# A minibinder against an IclR-ED domain-containing protein

The binder covers a mixed surface on an IclR-ED domain-containing protein from Cytophagales: a hydrophobic helical patch beside loops bearing a phenylalanine, arginines and a glutamate.

Target sequence: MSDVVLIAEPYGSMLFAPEVPCLIVQWHGFARSVELRSLLDRGLALYEAKTRQCKPLGWLADTRQLGAVRAETQQWLKDDWNPRAAAAGIRHVSLVVPETVFGQISVGTYSANAAAAEAYCLTSSQHHTLDVAKAWLREQLQQKK

Starting binder, 71 residues: SRAIRLLSAFEGGDEKEAIKLLKEEKARSERLSPGMSKEDIRQMLDAAAEVISDDPEERAVLRKILRRIAQ

The predicted pose of the binder on its target:
């Protein structure tokens, strides 16, 4: 059916997509570092709550409108958020390719950092549309339960 | 792709091409984030410089270019 809006901010939204199922962080242009970190933390709290009643549950980042991500925020993602996300049960991060070069490079940095991580296991995959990103994630969630 | 063109122009020292591509990406970024304050724009441009280069000297040059374009 339709995605359900859980959080709506000018800089980004958190949605629930029941057909995958997954949470979606959807960016609405440039977000300041504090805004980006806040939405991701609130989203992870919702993920932790939702997985108690909805399993398996995926994570999708709709980065089409994502702007540049500051280096300190990339470090925070690598050292703080990603380990907590992995501990909460996130294994695959489905991404939609950003429209801007600044976003594209930022998503690339995130993906490279996750791939290089030794303390946790998070894989990511970029897709050209939201629908393809959802389909890929649904397939990952259905692998040999 | 546009990302490869921008990074190649910057690394290759093609200043005119790099400035052209930066202007295009700045405009695209602003269309996605209408109504940003001057401080928001400054933070976006600082973030953009960090995205393009890890080198502090290159970042300083990029910040000057990006702020001049924003004027």
């Amino acid at each position: 059916m339709s995605d359900v809006v859980l959080i709506a901010e000018p800089y980004g939204s958190m949605l629930f997509a029941p057909e995958v199922p997954c949470l979606i962080v959807q960016w609405h242009g440039f977000a300041r570092s504090v805004e980006l970190r806040s939405l991701l933390d609130r989203g992870l709290a919702l993920y932790e709550a939702k997985t108690r009643q909805c399993k398996p549950l995926g994570w999708l980042a709709d980065t089409r409108q994502l702007g540049a991500v500051r280096a300190e925020t990339q470090q925070w993602l690598k050292d703080d958020w990603n380990p907590r996300a992995a501990a909460a049960g996130i294994r695959h991060v489905s991404l939609v390719v950003p429209e801007t070069v600044f976003g594209q490079i930022s998503v690339g940095t995130y993906s490279a950092n996750a791939a290089a991580a030794e303390a946790y296991c998070l894989t990511s995959s970029q897709h050209h549309t939201l629908d393809v990103a959802k389909a890929w994630l649904r397939e990952q969630l259905q692998q040999k339960k | 792709s546009r990302a490869i063109r921008l990074l190649s122009a910057f690394e290759g020292g093609d200043e005119k091409e790099a400035i052209k591509l930066l202007k295009e990406e700045k405009a695209r970024s602003e269309r996605l984030s209408p109504g940003m304050s001057k401080e928001d724009i400054r933070q976006m441009l600082d973030a953009a410089a960090e995205v393009i280069s890890d080198d502090p000297e290159e970042r300083a040059v990029l910040r000057k270019i990006l702020r001049r374009i924003a004027q």

All structures and effects on binding here are a model's predictions, plausible but unmeasured. Each candidate carries mutations in the parent, the best binder so far.

## The target's loops and helical patch

Candidate 1: what follows from L32Q and Q43E? Binder Leu32, in helix 2, touches target Gln65 and Glu99; Gln43, in helix 3, touches target Phe30.

Result: A large predicted loss. Gln32 hydrogen-bonds to target Glu99 and the Arg64 backbone, and Glu43 pairs with target Arg32. These favorable-looking contacts do not explain the drop.

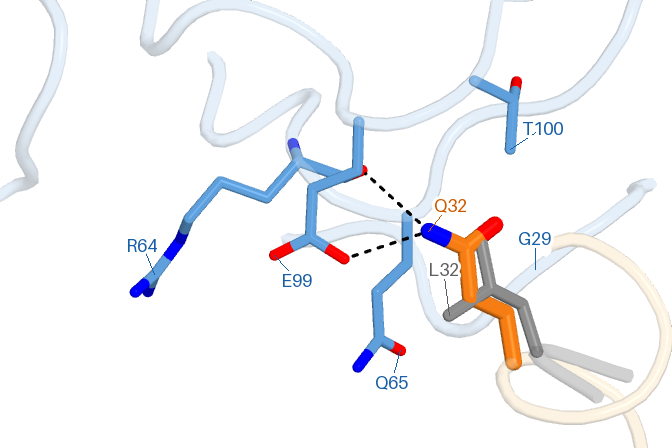
L32Q (old side chain gray, new orange) near target Arg64, Gln65 and Glu99 (blue). Here and below, any dashes link polar atoms that lie close in one sampled model; the discussion ignores those that don't recur across predictions.

Candidate 2: what if L32Q comes with V51Q? Binder Val51, in helix 3, rests against target Ala68 and Ile105.

Result: It ranks far lower. Gln51 hydrogen-bonds to target Ser106 and the Phe102 backbone, which may not repay burying an amide among hydrophobic groups.

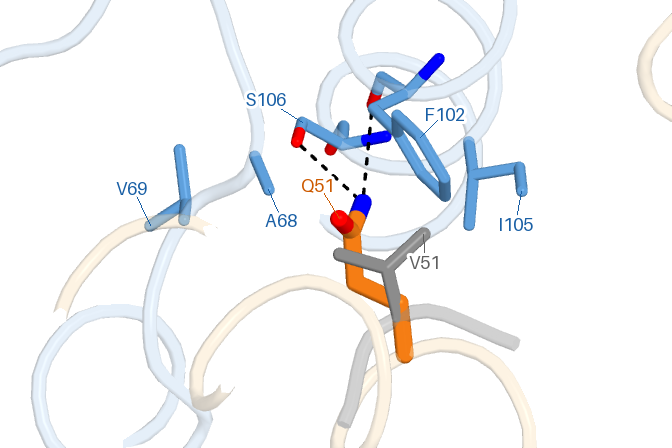
V51Q near target Ala68, Phe102, Ile105 and Ser106.

Candidate 3: how do S33N and Q43E fare? The binder's loop residue Ser33 hydrogen-bonds to the target's Phe30 backbone.

Result: The ranking is essentially unchanged, and the parent stays. Asn33 loses that bond while Glu43 adds contact with target Arg32, so gains and losses may cancel.

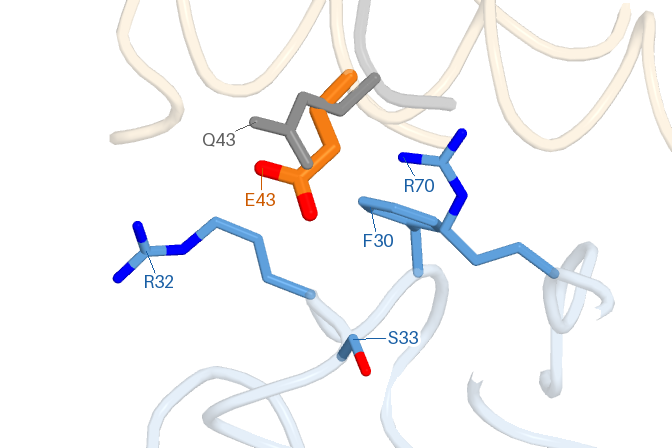
Q43E near target Phe30, Arg32 and Arg70.

Candidate 4: what about S33N with V51Q, replacing the same serine and valine?

Result: It underperforms in silico. Asn33 has no lasting contact, and although Gln51 bonds to target Ser106, binder Ala3 and Leu7 lose the hydrophobic patch, a possible cause.

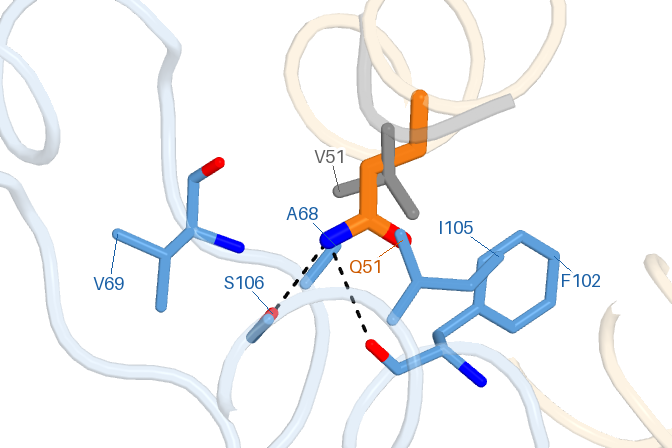
V51Q beside target Phe102, Ile105 and Ser106.

Candidate 5: what do Q43D and A48M do? In binder helix 3, Gln43 touches target Phe30 and Ala48 touches target Phe102.

Result: The pair is predicted to stabilize the complex, and this becomes the parent. Asp43 forms a salt bridge with target Arg70, and the longer Met48 may fit more snugly against Phe102. Either could contribute.

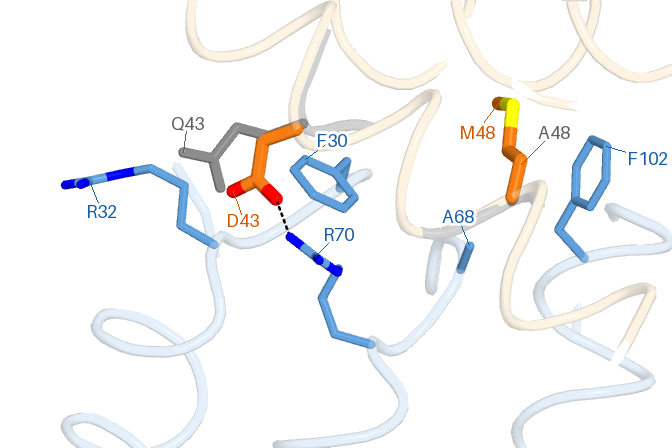
Q43D and A48M with target Phe30, Arg70 and Phe102.

## The binder's first two helices and loop

Candidate 6: how do R2L and V51Q compare with this parent? Binder Arg2 hydrogen-bonds to the target's Glu99 backbone; Val51 now touches target Ala68, Phe102 and Ile105.

Result: The predicted effect is strongly negative. Leu2 finds no steady partner, and binder Ala3 and Leu7 lose their contacts, suggesting that helix 1 loosens.

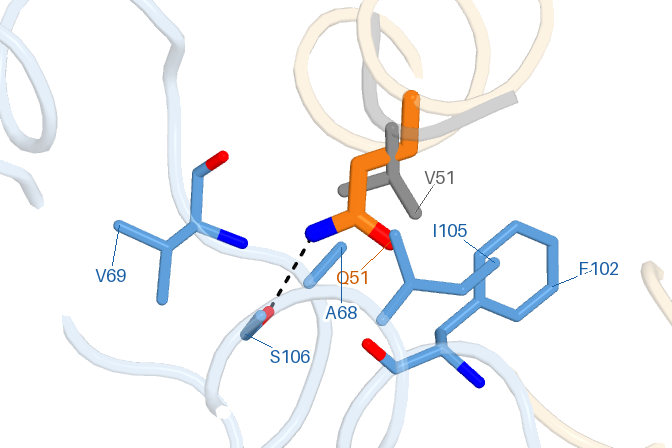
V51Q among target Ala68, Phe102 and Ile105.

Candidate 7: what follows from S33P and D43N? Binder Ser33 bonds to the target's Phe30 backbone, and Asp43 pairs with target Arg70.

Result: It ranks far lower. Both interactions vanish, probably because proline cannot donate a hydrogen bond and asparagine lacks the charge.

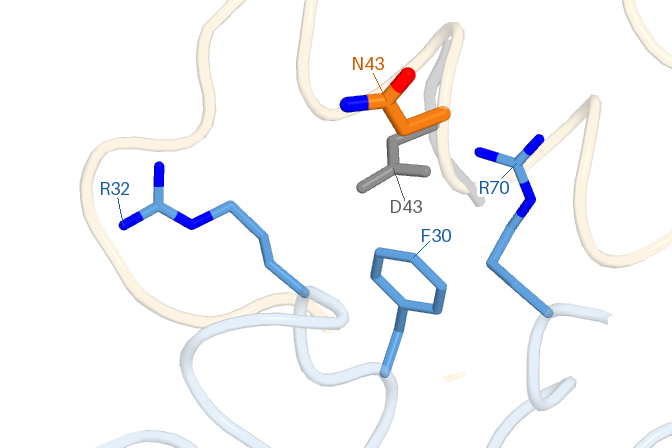
D43N near target Phe30, Arg32 and Arg70.

Candidate 8: what about L7P and E25Q? Binder Leu7 touches target Ile105; Glu25 lies against target Val101 and Phe102, bonding to the Val101 backbone.

Result: A large predicted loss. Gln25 keeps those contacts, but binder positions 2, 3 and 7 lose theirs. Proline plausibly disrupts helix 1.

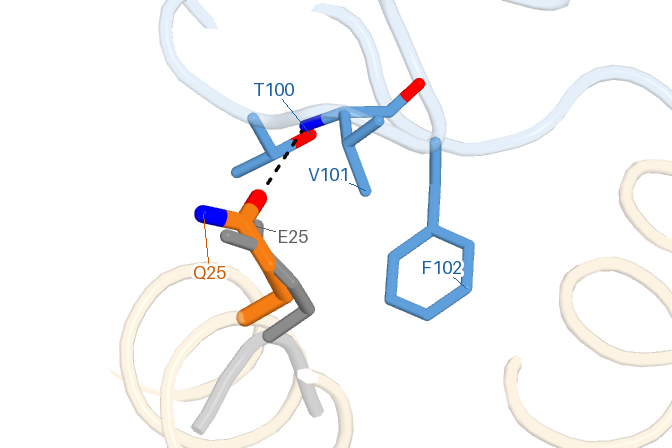
E25Q beside target Thr100, Val101 and Phe102.

Candidate 9: how do L32Q and D43E fare? Binder Leu32 touches target Gln65, while Asp43 contacts target Phe30 and Arg70.

Result: This candidate outperforms the parent in silico and replaces it. Gln32 bonds to target Glu99 and the Arg64 backbone. Glu43 keeps the Arg70 salt bridge and also reaches target Arg32 and the target's Ser33 backbone, probably through its extra length. Only Met48 distinguishes this sequence from candidate 1, so the benefit of the pair appears to depend on that methionine.

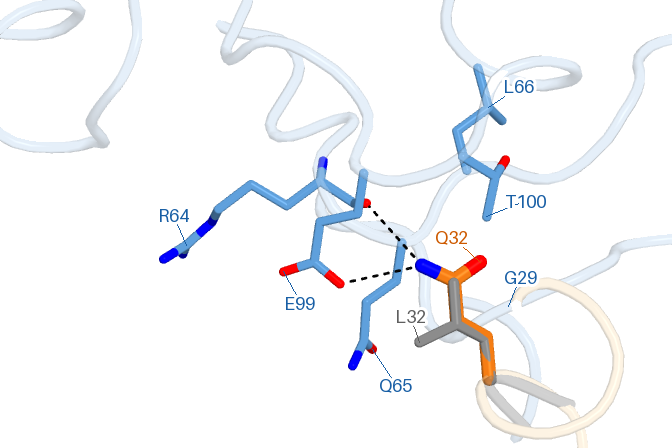
L32Q near target Arg64, Gln65 and Glu99.

## Around target Phe102 and Phe30

Candidate 10: what do S33N and V51Q do in this parent? Binder Ser33 still bonds to target Phe30, and Val51 sits on the hydrophobic patch.

Result: They are predicted to destabilize the complex greatly. Asn33 only grazes the target, and binder Ala3 and Leu7 lose contacts, likely outweighing Gln51's bond to target Ser106.

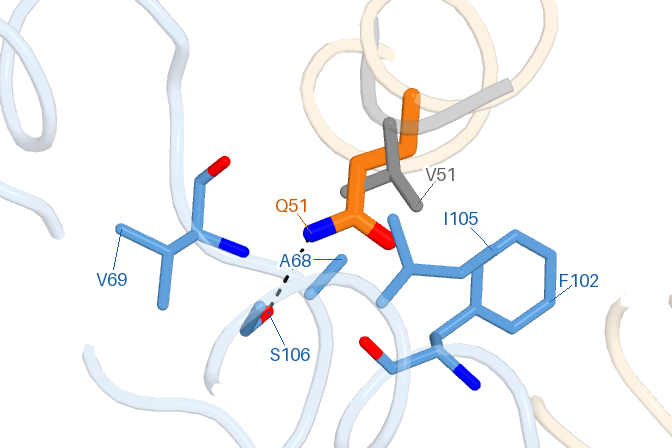
V51Q with target Ala68, Ile105 and Ser106.

Candidate 11: and R2L with V51Q, replacing that valine and the arginine bonded to target Glu99?

Result: It ranks far lower. Leu2 reaches target Val101 and Phe102, apparently too little to offset the backbone bonds lost at binder positions 2 and 25.

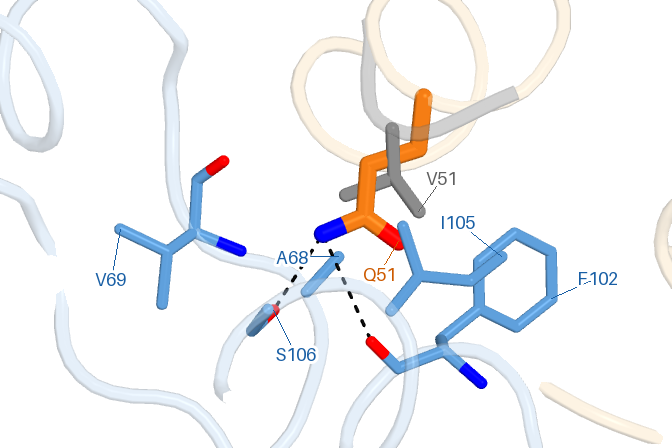
V51Q near target Val69, Phe102 and Ser106.

Candidate 12: what if A3P accompanies V51Q? Binder Ala3 nestles against target Val101 and Ile105.

Result: A large predicted loss. Pro3 makes no stable contact, and binder Arg2 and Leu7 lose theirs, consistent with a displaced helix 1.

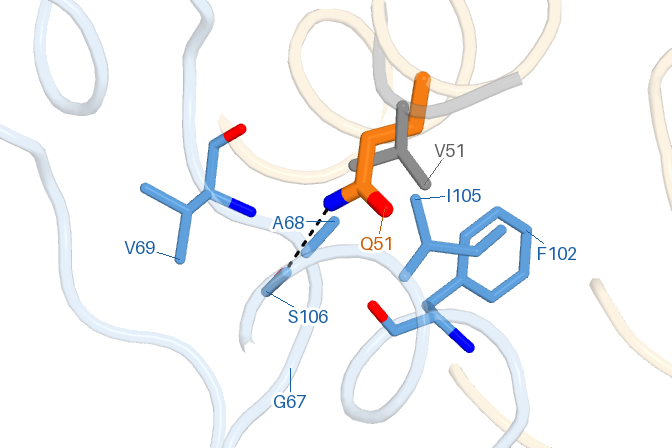
V51Q beside target Gly67, Ala68 and Ile105.

Candidate 13: how do R2L and M44L fare? Binder Arg2 bonds to target Glu99, and Met44, in helix 3, leans on target Phe30.

Result: The predicted effect is negative. Leu44 retains Phe30 and Leu2 touches target Val101, but the Glu99 bond and contacts from binder Ala3 and Leu7 disappear, which may explain the decline.

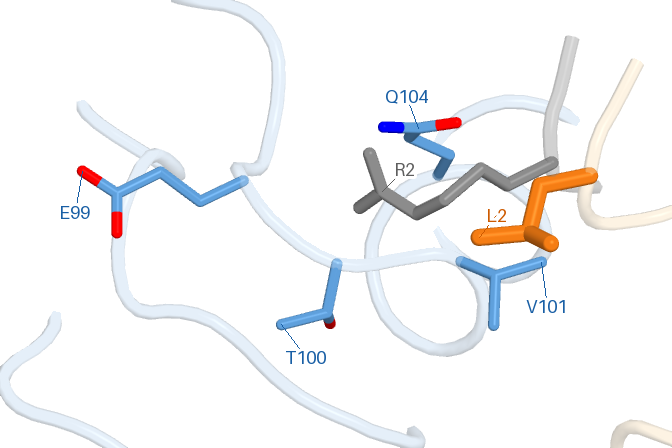
R2L near target Glu99, Val101 and Gln104.

Candidate 14: what about M44L with V51Q, changing the residues against target Phe30 and the hydrophobic patch?

Result: It underperforms badly in silico. Leu44 keeps Phe30, and Gln51 bonds to target Ser106 and the Val69 backbone, but binder Leu7 leaves target Ile105. R2L and M44L each fare worse with V51Q than with each other, which casts suspicion on the glutamine.

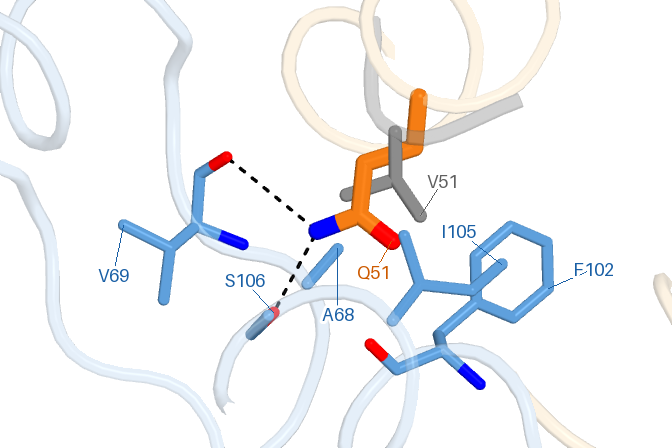
V51Q with target Val69, Ile105 and Ser106.

Candidate 15: what follows from M48G and V51Q? Both original binder residues touch target Phe102.

Result: It ranks far lower. Gly48 hardly reaches the target, and Gln51 trades packing against Phe102 for a bond to its backbone. Glycine probably leaves a gap and may weaken helix 3.

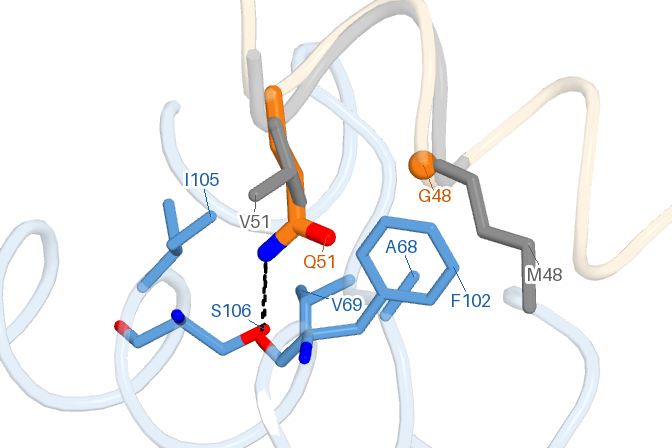
M48G and V51Q near target Ala68, Phe102 and Ile105.

## The target's charged residues

Candidate 16: what do D40L and A47D do? In binder helix 3, Asp40 forms a salt bridge with target Arg32, and Ala47 touches target Ala68 and Arg70.

Result: They are predicted to destabilize the complex sharply. Leu40 touches target Phe30 and Arg32 without the salt bridge. Asp47 pairs with Arg70, but binder Glu43 loses contacts, perhaps because the neighboring acids compete.

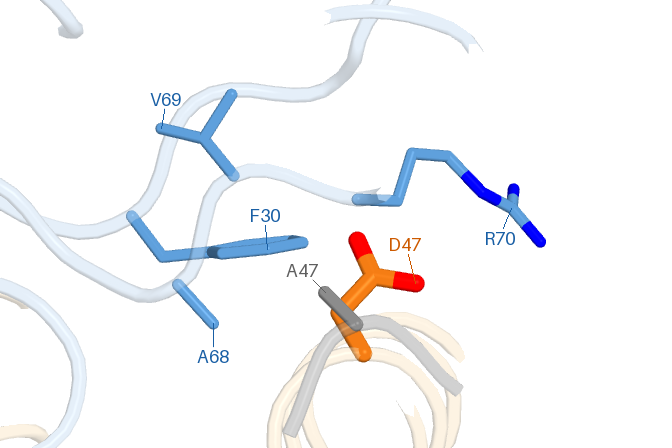
A47D beside target Phe30, Ala68 and Arg70.

Candidate 17: what if Q32E and E43Q swap an amide and an acid? Binder Gln32 bonds to target Arg64 and Glu99; Glu43 pairs with target Arg70.

Result: A large predicted loss. Glu32 sits near the like-charged Glu99, and Gln43 lacks the salt bridge. Net charge is unchanged, so its placement seems to matter.

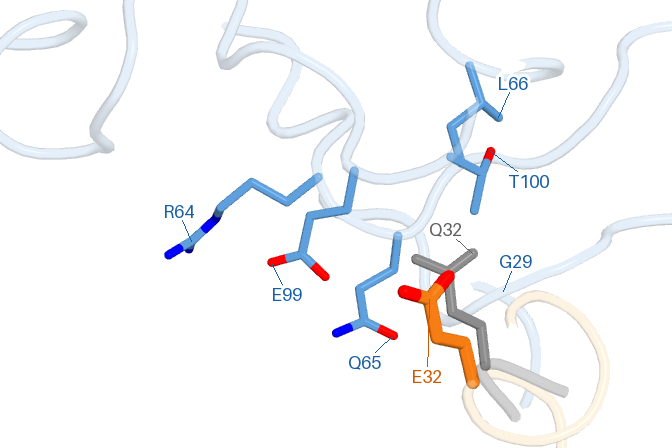
Q32E near target Arg64, Gln65 and Glu99.

Candidate 18: how do A3W and E50K fare? Binder Ala3 touches target Val101 and Ile105; Glu50 pairs with target Arg70 and bonds to the Ala71 backbone.

Result: The predicted effect is strongly negative. The binder cannot be placed reliably, so crowding by tryptophan and repulsion between lysine and Arg70 remain conjectures.

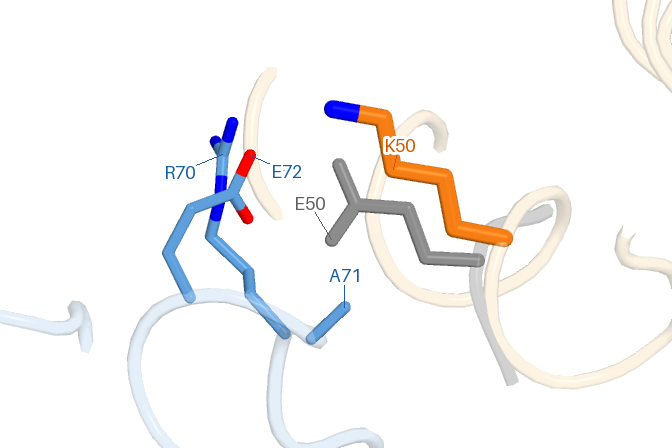
E50K with target Arg70, Ala71 and Glu72.

## The whole interface

The best design is candidate 9, which ranks higher than the start and differs from it by L32Q, Q43E and A48M.

Final sequence: SRAIRLLSAFEGGDEKEAIKLLKEEKARSERQSPGMSKEDIREMLDAMAEVISDDPEERAVLRKILRRIAQ

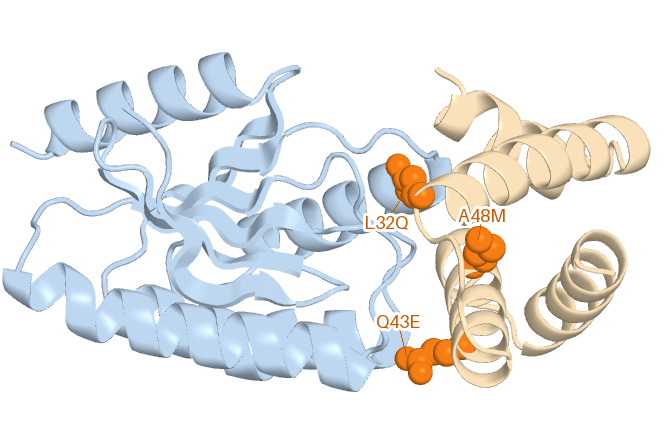
The final complex, target pale blue and binder pale orange, with the side chains changed by L32Q, Q43E and A48M as orange spheres.

Over target Val101, Phe102 and Ile105, the predictions favor nonpolar binder residues: Met48 and Val51, supported by Ala3, Leu7, Leu22 and Ile52. Binder Met36 and Met44 cover target Phe30.

Around these, they favor acids at binder positions 40, 43 and 50, facing target Arg32 and Arg70, with a small residue at 47. Binder Arg2, Glu25, Gln32 and Ser33 supply hydrogen bonds to the target backbone. The pairing of Gln32 and Glu43 is favored only alongside Met48.

Because mutations come in pairs, individual blame is uncertain. Still, the predictions argue against glutamine at binder position 51 despite its extra hydrogen bonds, proline at 3, 7 or 33, glycine at 48, leucine at 2, removing the acids that face the target's arginines, and placing an acid beside target Glu99.